Nanobody substitutions against a YchJ-like protein

A surface that mixes aromatic rings, methionines and charged side chains poses a chemical problem: a binder must cover the greasy parts without burying polar groups unpaired. The target here, a YchJ-like middle NTF2-like domain-containing protein from Legionellales, offered such a surface. All structures and binding outcomes below came from prediction rather than experiment.

Target sequence: MMCPCCSSKTYDACCKSYLDGKQIPPTAEALMRSRYTAYSLANINYIADTMKEQALEGFDSKDAKAWAEQVQWQKLDVLNSHEQEDRATVEFRAYYVYNGKLQVMQENSVFRRILGRWYYIGTA

Starting nanobody: QVQLQESGGGLVQAGGSLRLSCTASGRTDEIYSMGWFRQAPGKEREFVATVDWEDGLTDYADSVKGRFTISRDNAKNTVYLQMNSLKPEDTAVYYCAAVDLRRISLAGPKFYWGQGTQVTVSS

Computed backbone of the complex, before any changes:
């Protein structure tokens, strides 16, 4: 089975080890792809555990799970990725169906590496 | 920046009907959809119904299909939930929700919530 994150790898060779907690995503892009995969599986604990700072403002894990279960993720395109020391940005376009309509999320996401782990901290 | 106010809850006998209203104010141009969720004591908040703000498409939880109808009045920034054939298991606090998908991020969707209105269905 192919990884939901559209990396062209199998799930077992891509996001599974990150979601299972067996390995730490080595780059911000790997973290971003693993978070997309976690959303597609409604694994909101992983989403909550990989955010810090302003990304946590207003976050409610019960609301996020309810929404994730109503969404059918279709495709993820990573458009750009830039990493310098302990900061990174990843620009992506994600396609999903919600209420029977195709939607597009495009974001230039900001990440920080804290004590060796990458966290999503917000949008540029 | 969107505020939601529910009304219409109350006590009703099984088999009866209630109509809930929810009016949005503030930055209502940000709304993609509005809907209803409910939460019974000791349970997670669950989806009930939603309506697309632009084209009026609706969706319902299986447990309420055929009994509940969501509708909208865009001119009044209001959605309604008509609840018919009420059962004791429909007892919950009902929350109005508005969703802005144009502001959705990897942190998840931006939801706006009302304060909730109690619906109690007695047997």
């Amino acid at each position: 089975m192919m990884c939901p994150c559209c990396s062209s790898k199998t799930y077992d060779a891509c996001c599974k080890s990150y979601l299972d907690g067996k390995q730490i995503p080595p780059t911000a892009e790997a973290l971003m792809r693993s978070r997309y995969t976690a959303y597609s599986l409604a694994n909101i604990n992983y989403i909550a555990d990989t955010m810090k700072e302003q990304a946590l403002e207003g976050f409610d894990s019960k609301d996020a799970k309810a929404w994730a279960e109503q969404v059918q993720w279709q495709k993820l395109d990573v458009l750009n990725s830039h990493e310098q020391e302990d900061r990174a940005t990843v620009e992506f376009r994600a396609y999903y169906v919600y209420n029977g309509k195709l939607q597009v999320m495009q974001e230039n996401s900001v990440f920080r590496r804290i004590l060796g782990r990458w966290y999503y901290i917000g949008t540029a | 920046q969107v505020q939601l106010q529910e009304s219409g809850g109350g006590l009703v006998q099984a088999g009866g009907s209630l109509r809930l209203s929810c009016t949005a104010s503030g930055r209502t141009d940000e709304i993609y959809s509005m809907g209803w969720f409910r939460q019974a004591p000791g349970k997670e908040r669950e989806f009930v119904a939603t309506v697309d703000w632009e084209d009026g498409l609706t969706d319902y939880a299986d447990s309420v299909k055929g009994r509940f109808t969501i509708s909208r009045d865009n001119a009044k920034n209001t959605v309604y939930l008509q609840m018919n054939s009420l059962k004791p298991e429909d007892t919950a606090v009902y929350y109005c929700a508005a969703v802005d998908l144009r502001r959705i991020s990897l942190a998840g969707p931006k939801f706006y919530w009302g304060q909730g209105t109690q619906v109690t269905v007695s047997s």

Numbering runs sequentially along each chain. Substitutions were all in the nanobody, and each mutant was compared with the baseline, the best design up to then.

Mutant 1. D55->W/I104->W placed tryptophans in CDR2 and CDR3 of the starting design, which had no reliable pose and thus no assignable contacts. The pair was computed to be unfavorable. The pose stayed uncertain, leaving no structural explanation.

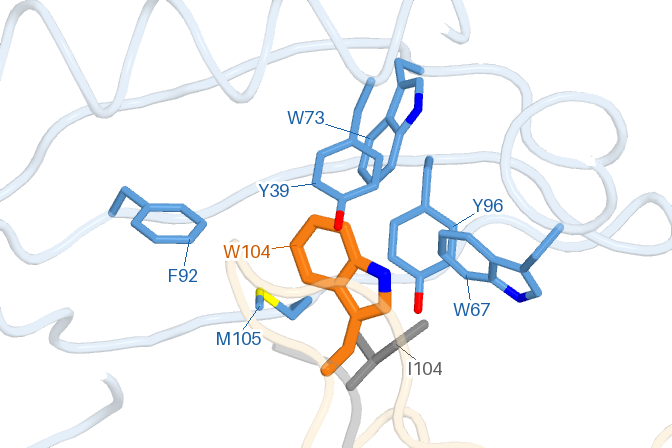
I104->W near target Y39, W67 and W73, with the old side chain gray, the new one orange and target residues blue. Here and below, any dashes link polar atoms that lie close in one sampled model; the text counts only contacts that most of the models share.

Mutant 2. A107->L/G108->F enlarged two small CDR3 residues, again with no defined contacts to begin from. Predicted affinity fell. No trustworthy pose emerged to show why, and the start remained the baseline.

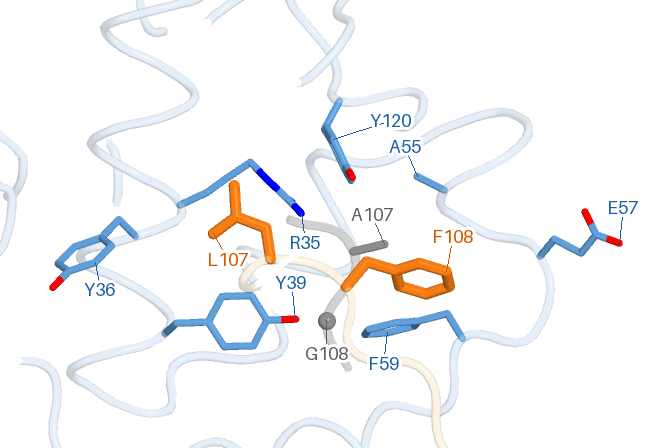
A107->L/G108->F near target Y36, Y39 and F59, with the old binder superimposed on the new pose.

Mutant 3. L101->I/L106->F exchanged two CDR3 leucines whose partners were likewise unknown. This was predicted to boost binding and became the baseline. A credible pose appeared, with I101 against target Y98 and Q103. F106 nestled among target M32, R35, Y36, Y39, F92, M105 and Y120, while its backbone hydrogen-bonded to R35, Y39 and E107. A flat ring plausibly filled this aromatic, methionine-lined pocket better than leucine, although the two substitutions were not separated.

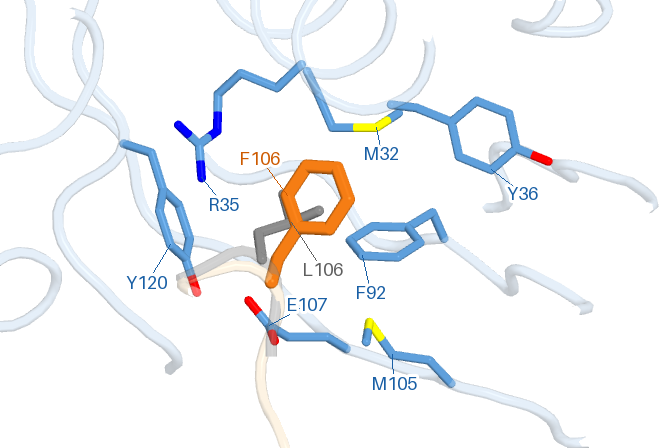
L106->F among target M32, R35, Y36, F92 and Y120.

Mutant 4. Y32->N/F106->W/F111->G altered the pocket residue, a CDR1 tyrosine hydrogen-bonded to target Q103, and a CDR3 phenylalanine lying against target D63, A66 and W67. The combination was predicted to be strongly deleterious. The model no longer placed the nanobody reliably. Tryptophan may have been too large, or the loss of the other two rings may have sufficed.

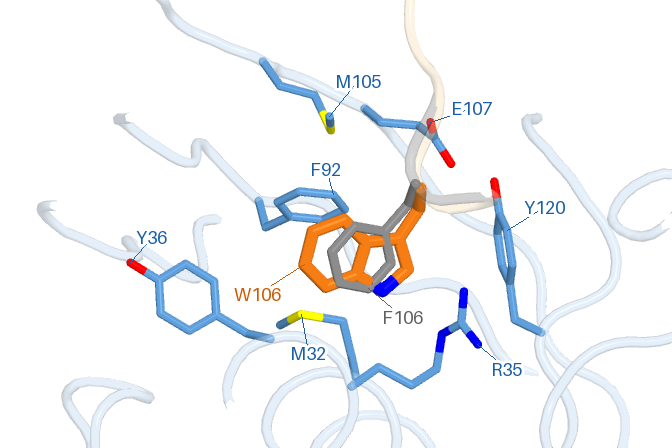
F106->W among target M32, R35, Y36 and F92.

Mutant 5. T28->I/E30->I/L57->S changed two CDR1 residues with no persistent target contact and a CDR2 leucine resting on target K101. Predicted affinity rose, and all three were carried forward. S57 still touched K101, and a small hydroxyl may suit a lysine neighbor better than leucine does. Yet the isoleucines found no partners, and binder I101, I104 and A107 lost packing against target Y98, W67 and A55, respectively, so contacts did not readily explain the gain.

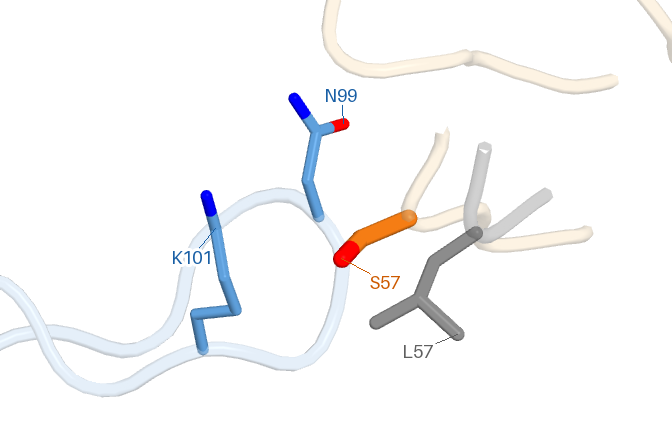
L57->S beside target N99 and K101.

Mutant 6. D29->S/Y32->E replaced a CDR1 aspartate with no lasting contact and the tyrosine that lay against target Y98 and hydrogen-bonded to Q103. This was predicted to diminish binding sharply. S29 made no stable contact, and E32 only grazed Y98. A carboxylate was probably a poor stand-in for a ring beside another ring.

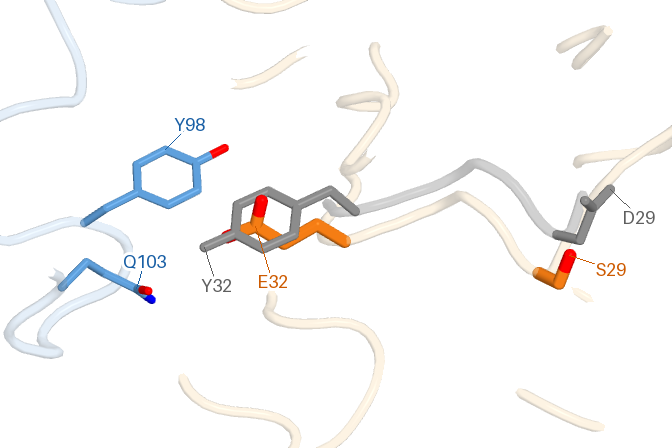
D29->S/Y32->E with target Y98 and Q103.

Mutant 7. Y32->E/I101->R removed the same tyrosine along with I101, which by then had no consistent target partner. The pair was predicted to be neutral, and the baseline stood. Neither new residue held a contact. Arginine may have offset the missing ring, perhaps by balancing the added negative charge.

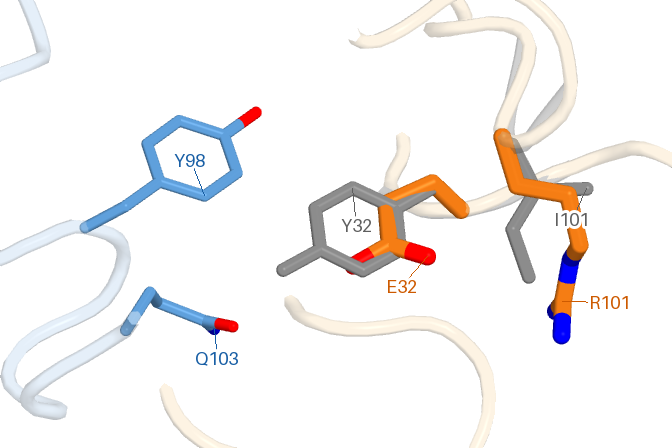
Y32->E/I101->R with target Y98 and Q103.

Mutant 8. Y32->D/R103->K/F106->L changed that tyrosine again, swapped a CDR3 arginine lacking regular contacts, and returned the pocket residue to leucine. Predicted affinity fell steeply. The pose became uncertain, as in every earlier design with L106. That supported a role for the phenylalanine, though the other substitutions could have contributed.

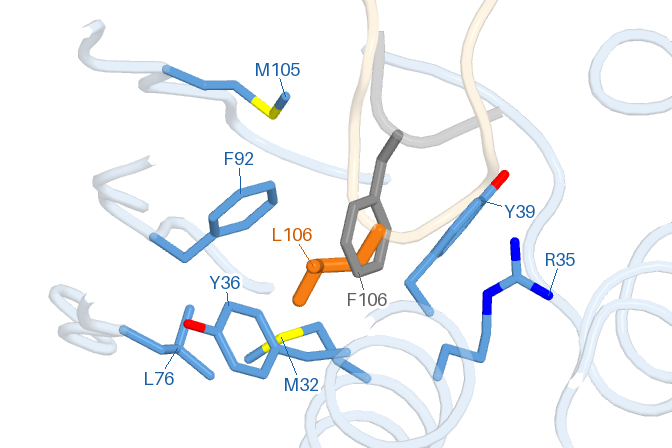
F106->L among target M32, Y36, Y39 and F92.

Mutant 9. S105->V/A107->T put branched side chains on both sides of F106. S105 had brushed target W67, M105 and E107, and the A107 backbone had hydrogen-bonded to target Y39. The pair was computed to be highly unfavorable. No dependable pose remained. Branching near the backbone may have crowded or distorted the turn that presented F106.

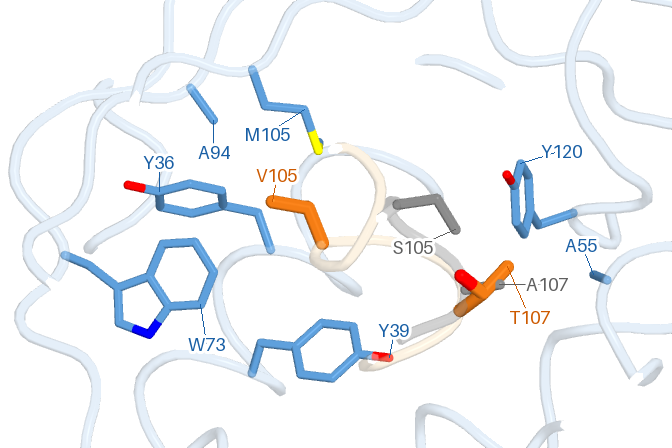
S105->V/A107->T near target Y36, Y39, A55 and M105.

Mutant 10. D29->S/I101->R combined two substitutions previously paired with Y32->E, at positions without sustained target contacts. They were predicted to be beneficial and formed the new baseline. Neither residue gained a partner, but binder I104 regained its packing on target W67, while G108 lost a backbone hydrogen bond to target Y39. Any effect was presumably indirect, through loop shape or charge. In hindsight, Y32->E looked like the liability in mutants 6 and 7.

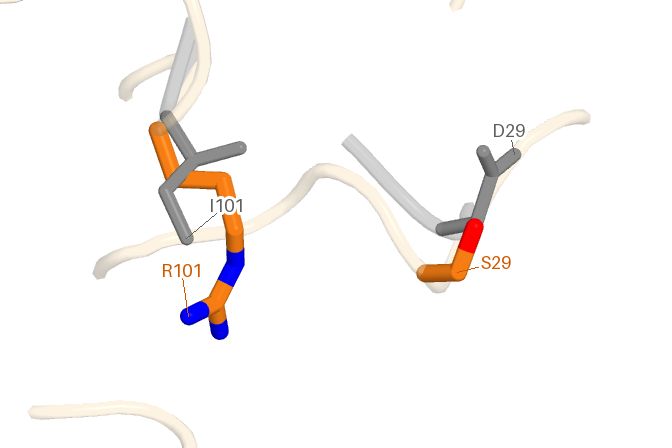
D29->S/I101->R, with no target residue near enough to be drawn.

Mutant 11. T58->V/I104->L altered a CDR2 threonine that skimmed target N99 and G100 and the isoleucine against target W67. Though conservative, the changes were predicted to diminish binding greatly. The nanobody lost its well-defined placement. Either the threonine hydroxyl or the exact shape of isoleucine may have mattered.

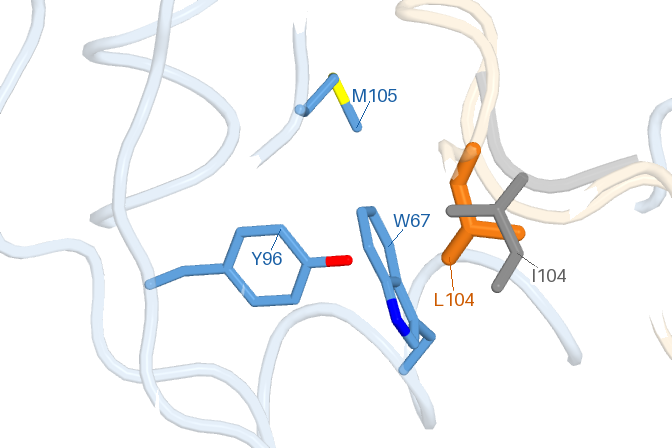
I104->L near target W67, Y96 and M105.

Mutant 12. T58->L/F111->K replaced the same threonine and the phenylalanine covering target D63, A66 and W67. Predicted affinity fell a long way. In a shifted pose, L58 had no lasting partner, while K111 formed a salt bridge with target D63 and a backbone hydrogen bond with G58. Binder G108 and P109 gained contacts, but Y32 and S33 let go of target Y98. The new polar bonds apparently could not repay the lost aromatic packing.

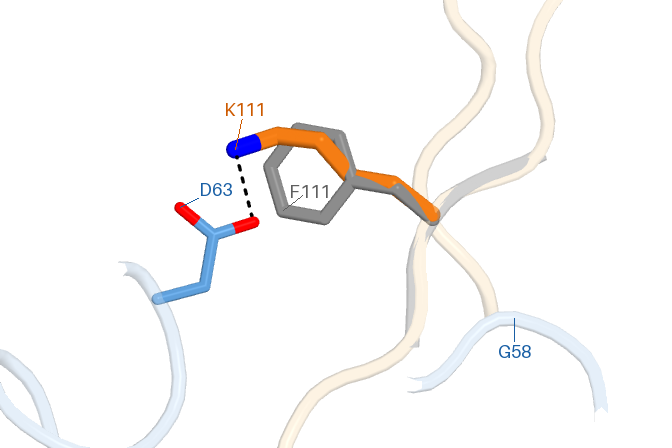
F111->K with target G58 and D63, the old binder overlaid on the new pose.

Mutant 13. T50->G/P109->E removed a CDR2 threonine hydrogen-bonded to target N99 and a CDR3 proline resting on target W67. This was predicted to be severely deleterious. The pose could not be trusted. A charge against the tryptophan ring may have been costly, as may the flexibility of glycine.

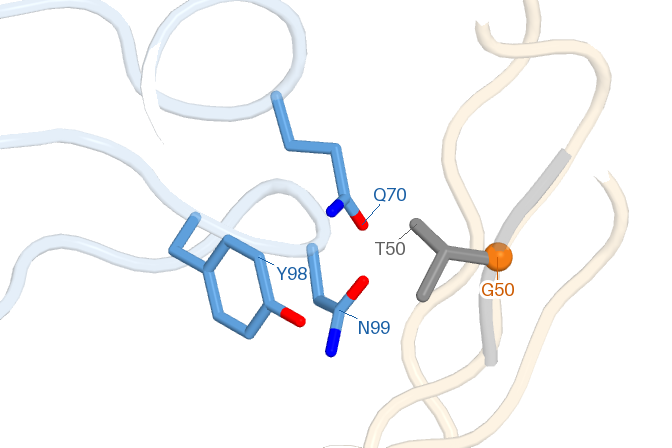
T50->G near target Q70, Y98 and N99, with the mutant superimposed on the earlier design's pose.

Mutant 14. F106->Y/P109->L added a hydroxyl to the pocket ring and enlarged the residue against target W67. The pair was computed to be very unfavorable. Again no clear pose resulted. The hydroxyl may have been buried without a partner, or leucine may have lacked room.

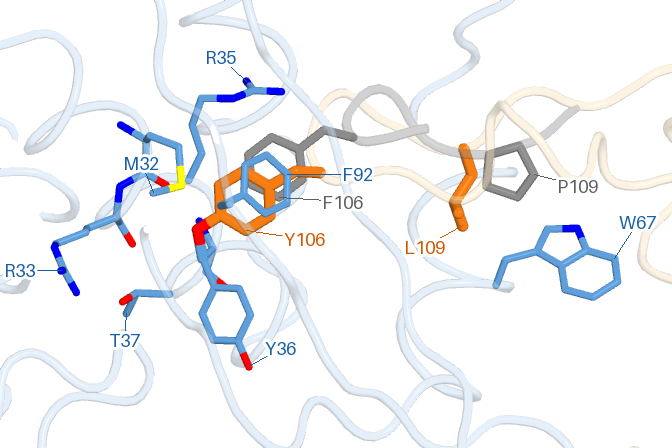
F106->Y/P109->L with target M32, R35, Y36, W67 and F92.

Mutant 15. M34->V/P109->A shortened a CDR1 methionine with no regular target contact and replaced the proline against target W67. Predicted affinity rose, and both were kept. A109 still packed on W67, while V34 found no target partner. Binder G108 recovered its backbone hydrogen bond to target Y39, and T50 lost its bond to N99. Alanine may have let the loop settle where glutamate and leucine could not, though V34 might also have helped indirectly.

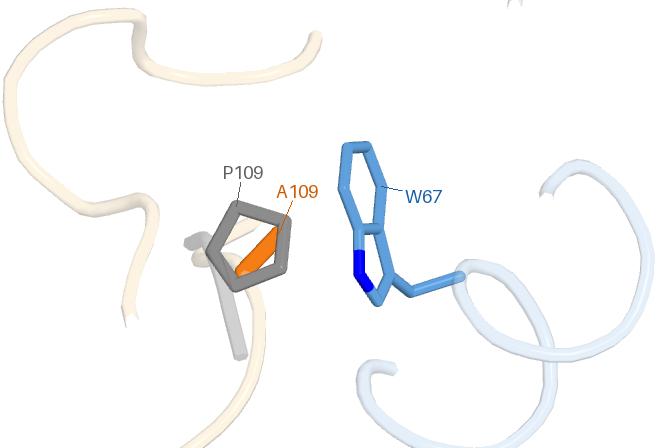
P109->A beside target W67.

Mutant 15 was the best design overall, with a confidently modelled interface and far better predicted binding than the start. It carried T28->I/D29->S/E30->I/M34->V/L57->S/L101->R/L106->F/P109->A.

Final nanobody: QVQLQESGGGLVQAGGSLRLSCTASGRISIIYSVGWFRQAPGKEREFVATVDWEDGSTDYADSVKGRFTISRDNAKNTVYLQMNSLKPEDTAVYYCAAVDRRRISFAGAKFYWGQGTQVTVSS

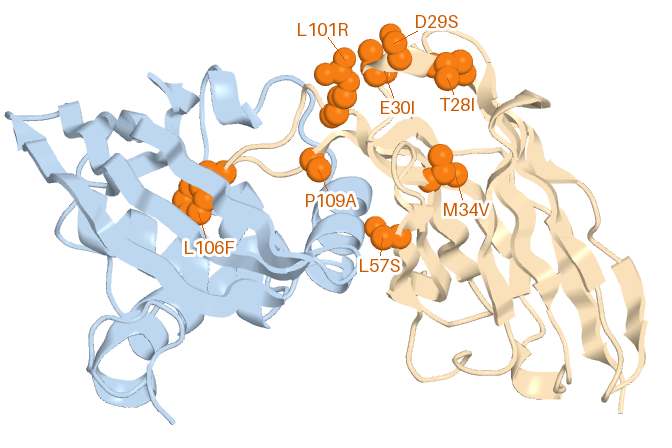
The final complex, with the target pale blue, the nanobody pale orange and side chains that differ from the start as orange spheres.

The predictions favored a CDR3 that set phenylalanine 106 into the target pocket formed by M32, R35, Y36, Y39, F92 and Y120. Small residues followed it, and the backbone of binder positions 106 to 108 hydrogen-bonded to target Y39. Target W67 was best covered by nonpolar side chains: binder I104, a compact A109 and an aromatic F111. Target Y98 paired with binder Y32 and S33, while target K101 suited acidic or small polar partners, forming salt bridges with binder D52 and D55 and a hydrogen bond with S57. Framework residues F37, E44, F47 and W113 extended the interface along the target helix from K62 to Q70, although binder R45 sat close to the like charge of K62.

The predictions argued against leucine, tyrosine or tryptophan at binder position 106, branching beside it, replacing the rings at 32 and 111, large or charged residues at 109, and nonpolar replacements for T58. Because every mutant combined substitutions, these were inferred preferences rather than isolated effects.